# Fitting a nanobody to ribosomal protein uL29

We start with a nanobody lying along the helices of its target, the large ribosomal subunit protein uL29 from the Terrabacteria group.

The target: MEALLQLDHDGLAEELESAHRELFNLRFQASTSQLTDISELKKARRQIARIKTLIRTRELEEEGNVGISIEE

The starting design: QVQLQESGGGSVQAGGSLTLSCAASGYIGNILMMGWFRQAPGKENEGVAAIDVKRGYTTYADSVKGRFTISRDNAKDTVYLRMNSLKPEDTAIYYCASFAMIPGTDDDEEYWGQGTQVTVSS

Co-folded model of the target and the binder:
Amino acid sequence: MEALLQLDHDGLAEELESAHRELFNLRFQASTSQLTDISELKKARRQIARIKTLIRTRELEEEGNVGISIEE
Amino acid sequence: QVQLQESGGGSVQAGGSLTLSCAASGYIGNILMMGWFRQAPGKENEGVAAIDVKRGYTTYADSVKGRFTISRDNAKDTVYLRMNSLKPEDTAIYYCASFAMIPGTDDDEEYWGQGTQVTVSS
């Protein structure tokens, strides 16, 4: 979480892409019985959810700031 | 949406080789991963090999390491599975799959081919 808070919008977008790749890799490992910690799937899904929330929150903050500044 | 077409399946004697191809078309620019899964009669679907389309990293099931090689065409639209030293237990329907992020969203989608039969006789 703390590392995510330091990323800008482009950094969060790249991190989201990386998190989706990680989820795929974990699903692949599970399908081959090579995944030793099943809870990693849940953690990966939660990480994606966290990144999505941060992206949406910053979009709302940016829309509010830009809209207020431009219109004012 | 992504369309996947497998080819190259067939029958071969144990110890033989086959190369599978998977051609991708449609909205392929958002594909992150491509790979092969297989399903033998009466068994669950299992991963065989996968490749990160952009970064080139590969992953294999332990049962095929050293015998199978996944690769991607320089043109980016086709992945191959070279299968050497084939065993009867490799007999299955082989499916190509892709994993992509949906454009304009933060969601993902899996796309699957129709499957191609590989039969290895002893």
């Amino acid at each position: 979480m703390e590392a995510l808070l330091q990323l800008d919008h482009d950094g969060l977008a790249e991190e989201l892409e990386s998190a989706h790749r990680e989820l795929f890799n974990l699903r692949f490992q599970a399908s081959t019985s090579q995944l030793t910690d099943i809870s990693e799937l849940k953690k990966a899904r939660r990480q994606i959810a966290r990144i999505k929330t941060l992206i949406r929150t910053r979009e709302l903050e940016e829309e509010g700031n830009v809209g207020i500044s431009i219109e004012e | 949406q992504v369309q996947l077409q497998e080819s190259g399946g067939g029958s071969v004697q144990a110890g033989g080789s086959l190369t599978l191809s998977c051609a991708a078309s449609g909205y392929i620019g958002n594909i992150l991963m491509m790979g092969w899964f297989r399903q033998a009669p009466g068994k669950e679907n299992e991963g065989v090999a996968a490749i990160d389309v952009k970064r080139g990293y590969t992953t294999y099931a332990d049962s095929v390491k050293g015998r199978f090689t996944i690769s991607r065409d320089n043109a980016k639209d086709t992945v191959y599975l070279r299968m050497n030293s084939l065993k009867p237990e490799d007999t299955a329907i082989y499916y190509c799959a892709s994993f992509a992020m949906i454009p304009g969203t933060d969601d993902d989608e899996e796309y699957w081919g129709q499957g191609t039969q590989v039969t290895v006789s002893s």

Numbering runs sequentially along each chain, without an antibody scheme. Every structure and outcome here is computed, and only experiments could confirm the binding.

The binder's M33, F37, A50, T59 and F99 cover two target aromatics, F24 and F28. In CDR2, D52 forms a salt bridge with the target's R21. CDR3 lies over the target's L16, E17 and H20, with D107 and E110 pairing with the target's K52 and R27. The framework meets the target at S31, T32 and Q34.

Each trial mutates the best design so far, which I'll call the reference.

## 1. A50→V and D52→Y

With these two CDR2 mutations, the predicted interface is worse than the reference's. Originally, A50 touches the target's F24 and F28, and D52 pairs with its R21. The variant cannot be placed reliably, so we have no new contacts to read. Tyrosine gives up the negative charge, a plausible cost, but I can't separate that from the valine. We keep the starting design.

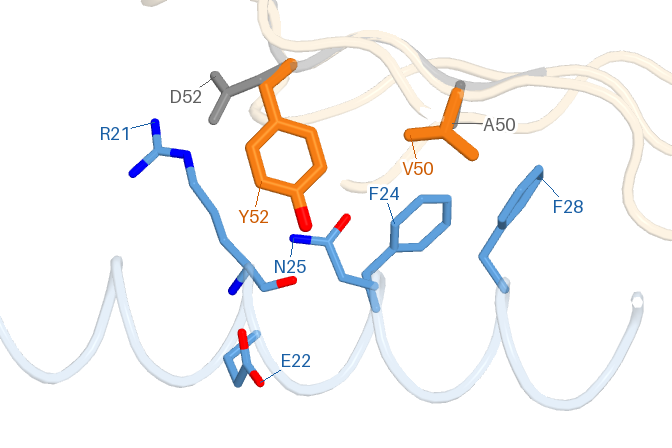
A50→V and D52→Y are overlaid on the earlier pose near the target's R21, F24 and F28, with old side chains gray, new ones orange and target residues blue. Each close-up shows one of several predicted models, with close polar atoms joined by dashes; some don't hold up in repeat predictions, and the text doesn't count them.

## 2. A50→I

Set against the reference, A50→I comes out better in the prediction. Alanine touches the target's F24 and F28; isoleucine packs against N25 and F28, while the binder's D108 picks up F24. The larger hydrocarbon side chain probably fills space that a methyl group leaves open. This becomes the reference.

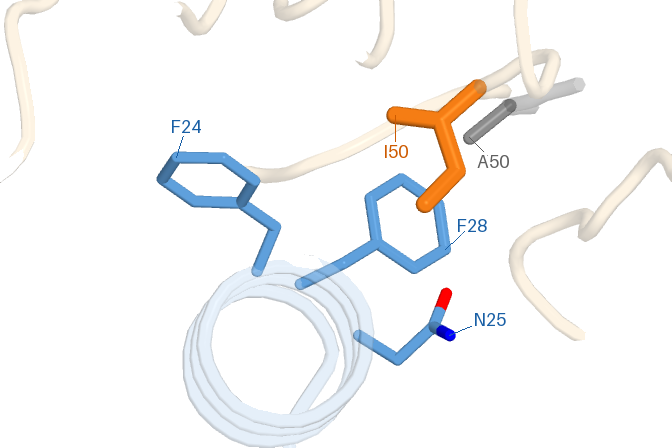
A50→I is shown with the target's F24, N25 and F28.

## 3. R55→P and A100→E

I'd call this pair a loss for predicted binding. R55, in CDR2, sits near the target's like-charged R21, and proline makes no lasting contact. Position 100, in CDR3, only grazes the target's F24 with either side chain. Removing a repulsion sounds helpful, but the binder's K54 loses its salt bridge to the target's E17, perhaps because proline reshapes the loop. Neither mutation stays.

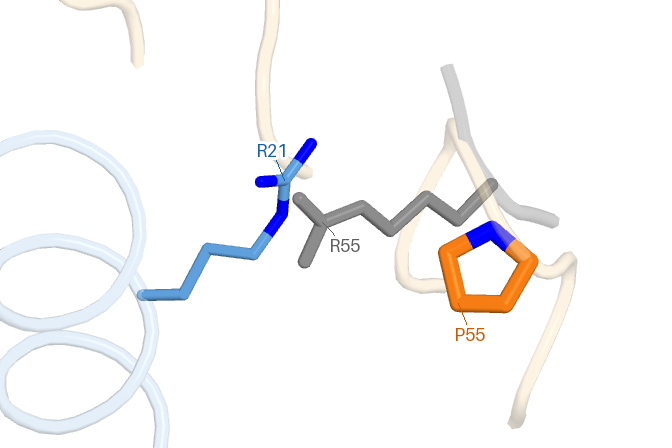
R55→P is shown beside the target's R21.

## 4. I50→N, T59→S and A100→L

With these three in place, the binder is predicted to underperform the reference. Beforehand, I50 and T59 both rest on the target's F28, and A100 just brushes F24. No dependable pose emerges afterward. Asparagine and serine both take hydrocarbon away from F28, which may matter, though the blame can't be assigned. The reference stands.

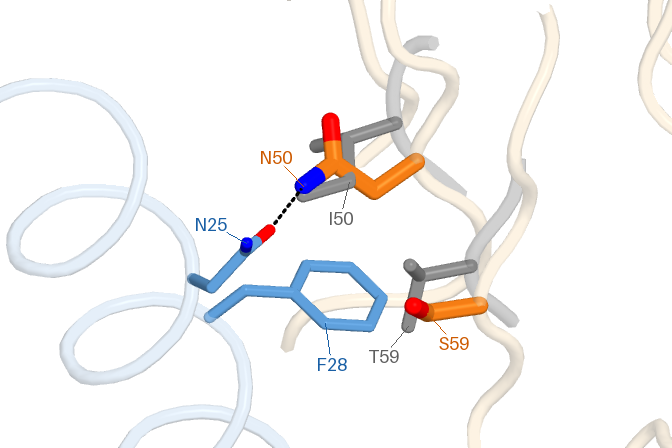
I50→N and T59→S are shown with the target's N25 and F28.

## 5. D106→L

I'm flagging D106→L, in CDR3, as probably indistinguishable from the reference in predicted binding. Aspartate packs against the target's K52 and hydrogen-bonds to it through the binder's backbone. Leucine touches the target's L16, K52 and I55, and the backbone bond moves to H20. Those greasy neighbours should suit leucine, but losing an acid near lysine may offset that. We keep D106.

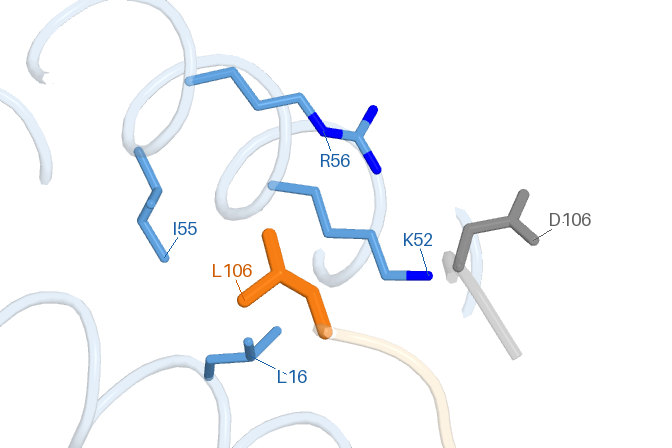
D106→L is shown with the target's L16, K52, I55 and R56, the old binder overlaid on the new pose.

## 6. K54→R, F99→R and D108→A

The modelled interface for this trio is likely better than the reference's. In CDR2, K54 pairs with the target's E17, whereas arginine reaches both E14 and E17, despite nearing the positive R21. In CDR3, R99 keeps phenylalanine's contact with the target's F24 and adds packing and a hydrogen bond at H20. A108 retains H20 but lets go of F24, which the binder's F37 and I50 now touch.

Better charge pairing could explain the gain, as could removing an acid beside an aromatic ring. All three carry forward, with no individual credit.

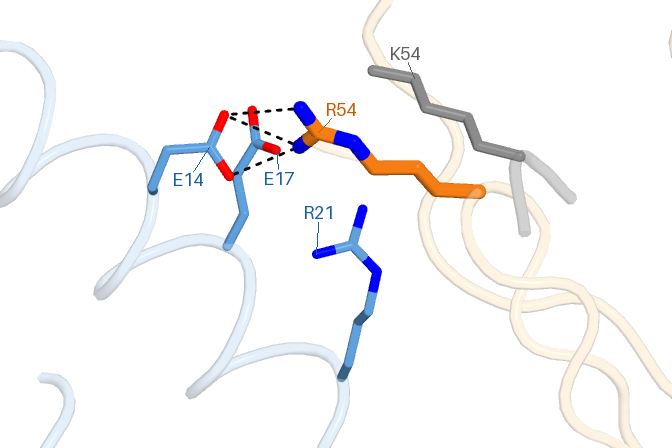
K54→R is shown with the target's E14, E17 and R21.

## 7. L32→F

Compared with the reference, L32→F in CDR1 is predicted to be worse. Both side chains touch the target's E17, H20 and R21. However, the binder's R99 loses its hold on H20, and its E110 comes off the target's F24. I infer that the ring disturbs neighbouring packing. Leucine stays.

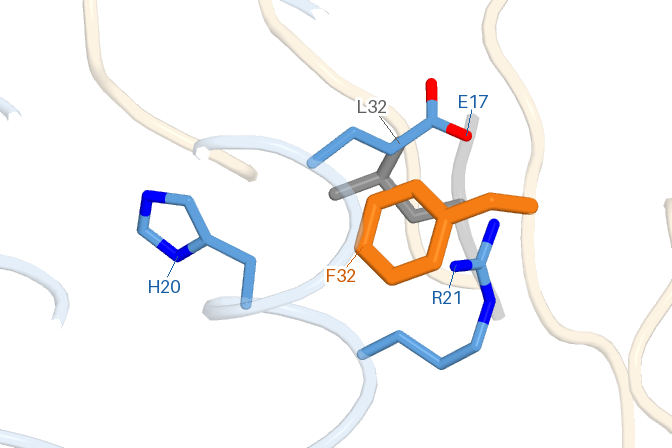
L32→F is shown with the target's E17, H20 and R21.

## 8. I50→F

I'd call I50→F a large loss for predicted binding. Isoleucine nestles against the target's F24, N25 and F28, while the phenylalanine variant has no trustworthy pose. An aromatic might seem a natural partner for two rings, but the space that accepts isoleucine is probably too tight for it. We keep I50.

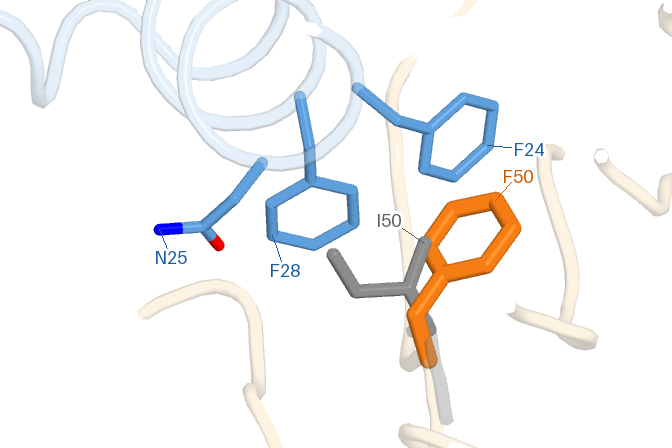
I50→F is shown with the target's F24, N25 and F28.

## 9. Y57→S

With Y57→S in place, the binder appears to match the reference's predicted binding. Neither side chain at this CDR2 position touches the target consistently, which presumably explains why removing a whole ring matters so little. The reference is unchanged.

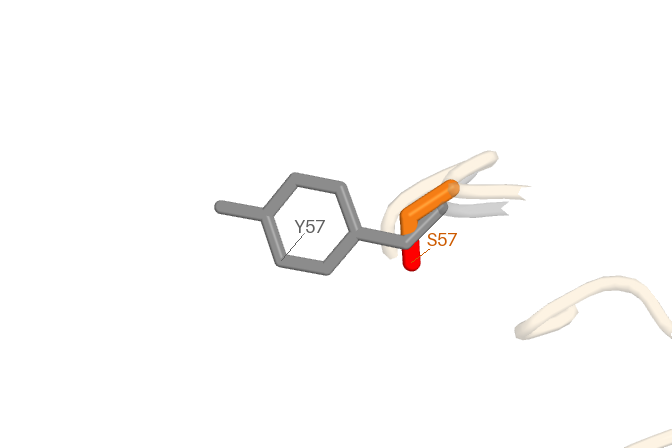
Y57→S is shown with no target residue close enough to draw.

## 10. R54→Q, T59→I and E110→Y

I'm flagging this set as probably looser than the reference in the prediction. Glutamine at 54 gives up the salt bridges to the target's E14 and E17 and only skims R21. Position 59 stays on the target's F28. Tyrosine at 110 keeps the packing on F24 and R27, but loses the salt bridge to R27. The missing charge pairs are a likely cause, though I can't say which matters more. None carries forward.

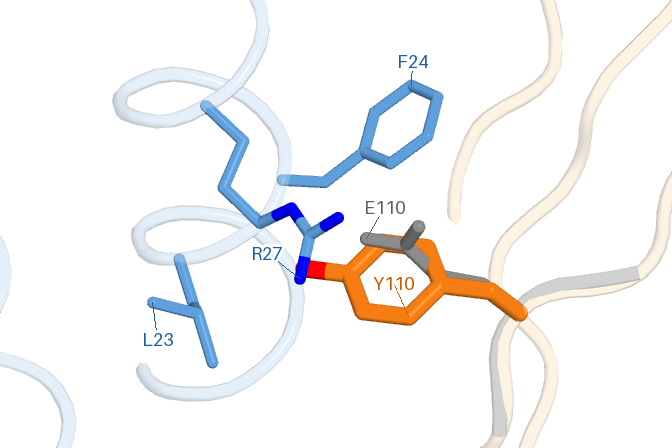
E110→Y is shown with the target's L23, F24 and R27.

## 11. R54→K, R99→F and D106→Y

The predicted interface for these three is about equal to the reference's. Lysine at 54 lacks arginine's bridges to the target's E14 and E17. F99 still packs on the target's H20 and F24, without the hydrogen bond. Y106 keeps aspartate's current contacts with the target's L16, K52 and I55, adding a hydrogen bond to E59 and a backbone bond to H20.

Gains and losses may cancel, or the two arginines may contribute less than their contacts suggest. We keep the reference.

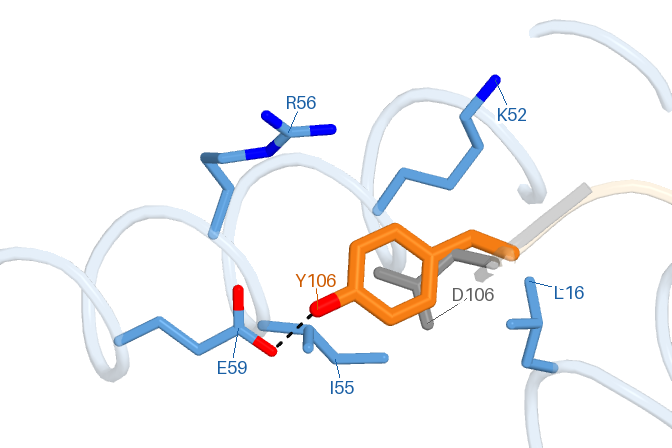
D106→Y is shown with the target's L16, K52, I55, R56 and E59.

## 12. D52→E and D106→L

Against the reference, this pair is computed to be better. Glutamate keeps the salt bridge to the target's R21 and, being one carbon longer, also packs against it. Leucine keeps the target's L16, K52 and I55, adding R56 and a backbone hydrogen bond to H20.

D106→L alone was neutral earlier, which makes glutamate a tempting explanation, but the surrounding design has changed since then. Both mutations enter the reference.

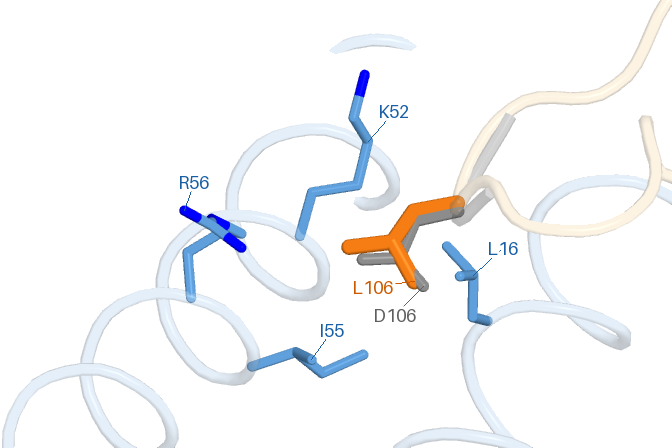
D106→L is shown with the target's L16, K52, I55 and R56.

## 13. M33→L and A108→T

I'd call these two a setback for predicted binding. Position 33, in CDR1, still touches the target's R21 and F24, and position 108 still touches H20. But the binder's R99 loses its packing and hydrogen bonds with H20. Either branched replacement might crowd this region. We keep M33 and A108.

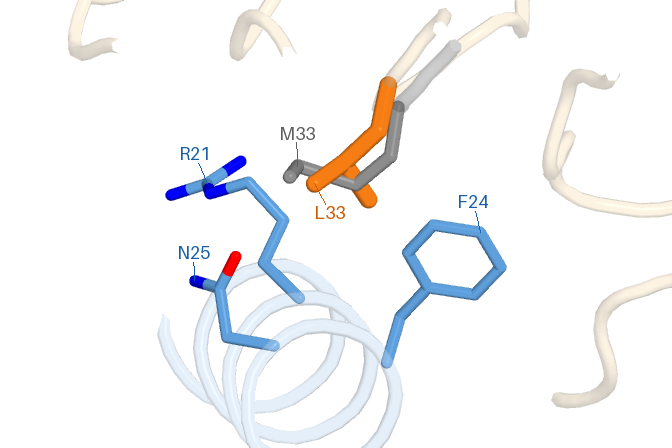
M33→L is shown with the target's R21, F24 and N25.

## 14. I50→N

With I50→N in place, the binder is expected to fall short of the reference. Asparagine still touches the target's F24 and F28 but loses N25, and the binder's R54 loses its bridge to the target's E17. This time the mutation is isolated, and it suggests that a polar amide suits this aromatic patch less well than hydrocarbon of similar size. Isoleucine stays.

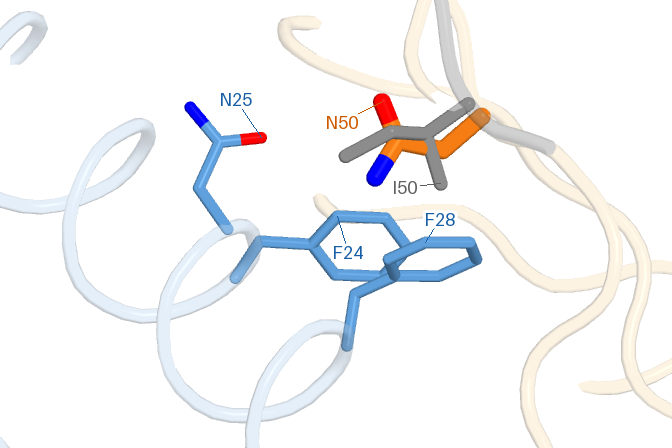
I50→N is shown with the target's F24, N25 and F28.

## 15. M33→K

I'm flagging M33→K as probably far looser than the reference in the prediction. Lysine touches the target's R21 and F24 just as methionine does, and the binder's I50 slips off the target's N25. Those contacts hardly explain so large a drop. My inference is that a positive charge is costly between an arginine and a hydrophobic ring. Methionine stays.

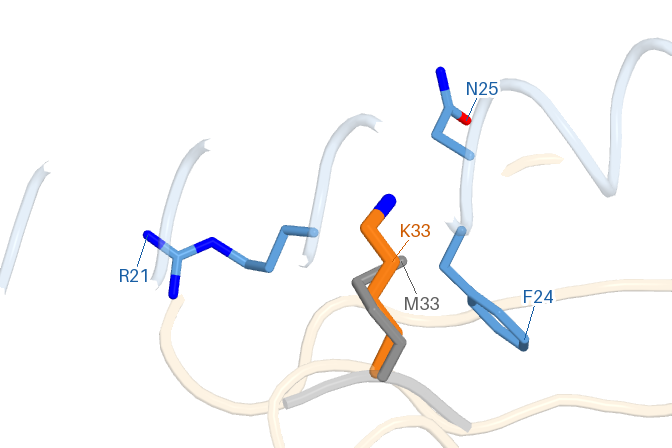
M33→K is shown with the target's R21, F24 and N25.

## 16. R99→L

The predicted interface for R99→L is likely better than the reference's. Leucine keeps the packing on the target's H20 and F24 but gives up arginine's hydrogen bonds to H20. Meanwhile, the binder's D62 regains contact with the target's Q34, though that also happens in less favorable variants. Compact, uncharged packing here may be worth more than those hydrogen bonds. We keep leucine.

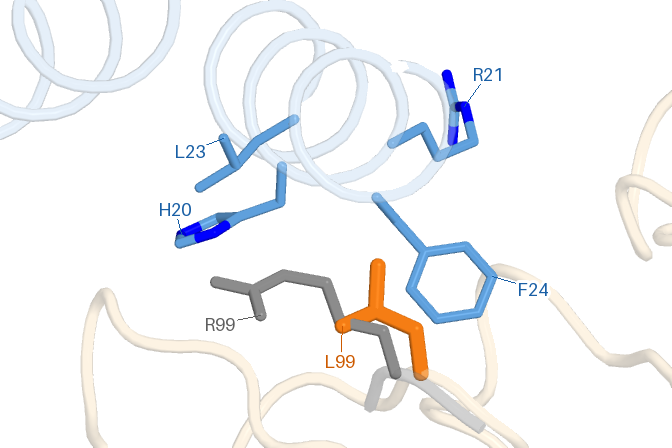
R99→L is shown with the target's H20, R21, L23 and F24.

## The resulting design

The design from trial 16 is the best overall, with a confidently modelled interface and far better predicted binding than the start. It carries A50→I, D52→E, K54→R, F99→L, D106→L and D108→A.

Its sequence: QVQLQESGGGSVQAGGSLTLSCAASGYIGNILMMGWFRQAPGKENEGVAIIEVRRGYTTYADSVKGRFTISRDNAKDTVYLRMNSLKPEDTAIYYCASLAMIPGTLDAEEYWGQGTQVTVSS

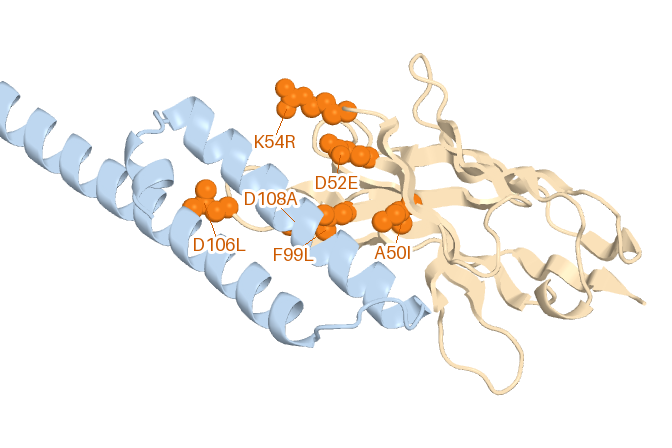
The final complex shows the target in pale blue, the binder in pale orange and the side chains changed from the start as orange spheres.

## What this target wants

The predictions favor medium-sized, nonpolar side chains over the target's H20, F24 and F28. The clearest evidence is for the binder's I50 and L99, each a gain on its own. L32 and M33 extend that packing, while F37 and T59 also rest on F28.

Around this core, the favored design matches charges: the binder's E52 with the target's R21, R54 with E14, D107 with K52, and E110 with R27. It also sets L106 against the target's L16 and I55, and a small A108 against H20. None of these has shown a benefit in isolation. The binder's position 57 appears to matter little.

Above all, the predictions argue against phenylalanine at binder position 50 and lysine at 33, and also against asparagine at 50 and phenylalanine at 32. They favor side chains that fit the aromatic patch without crowding it, with the charges kept around its edge.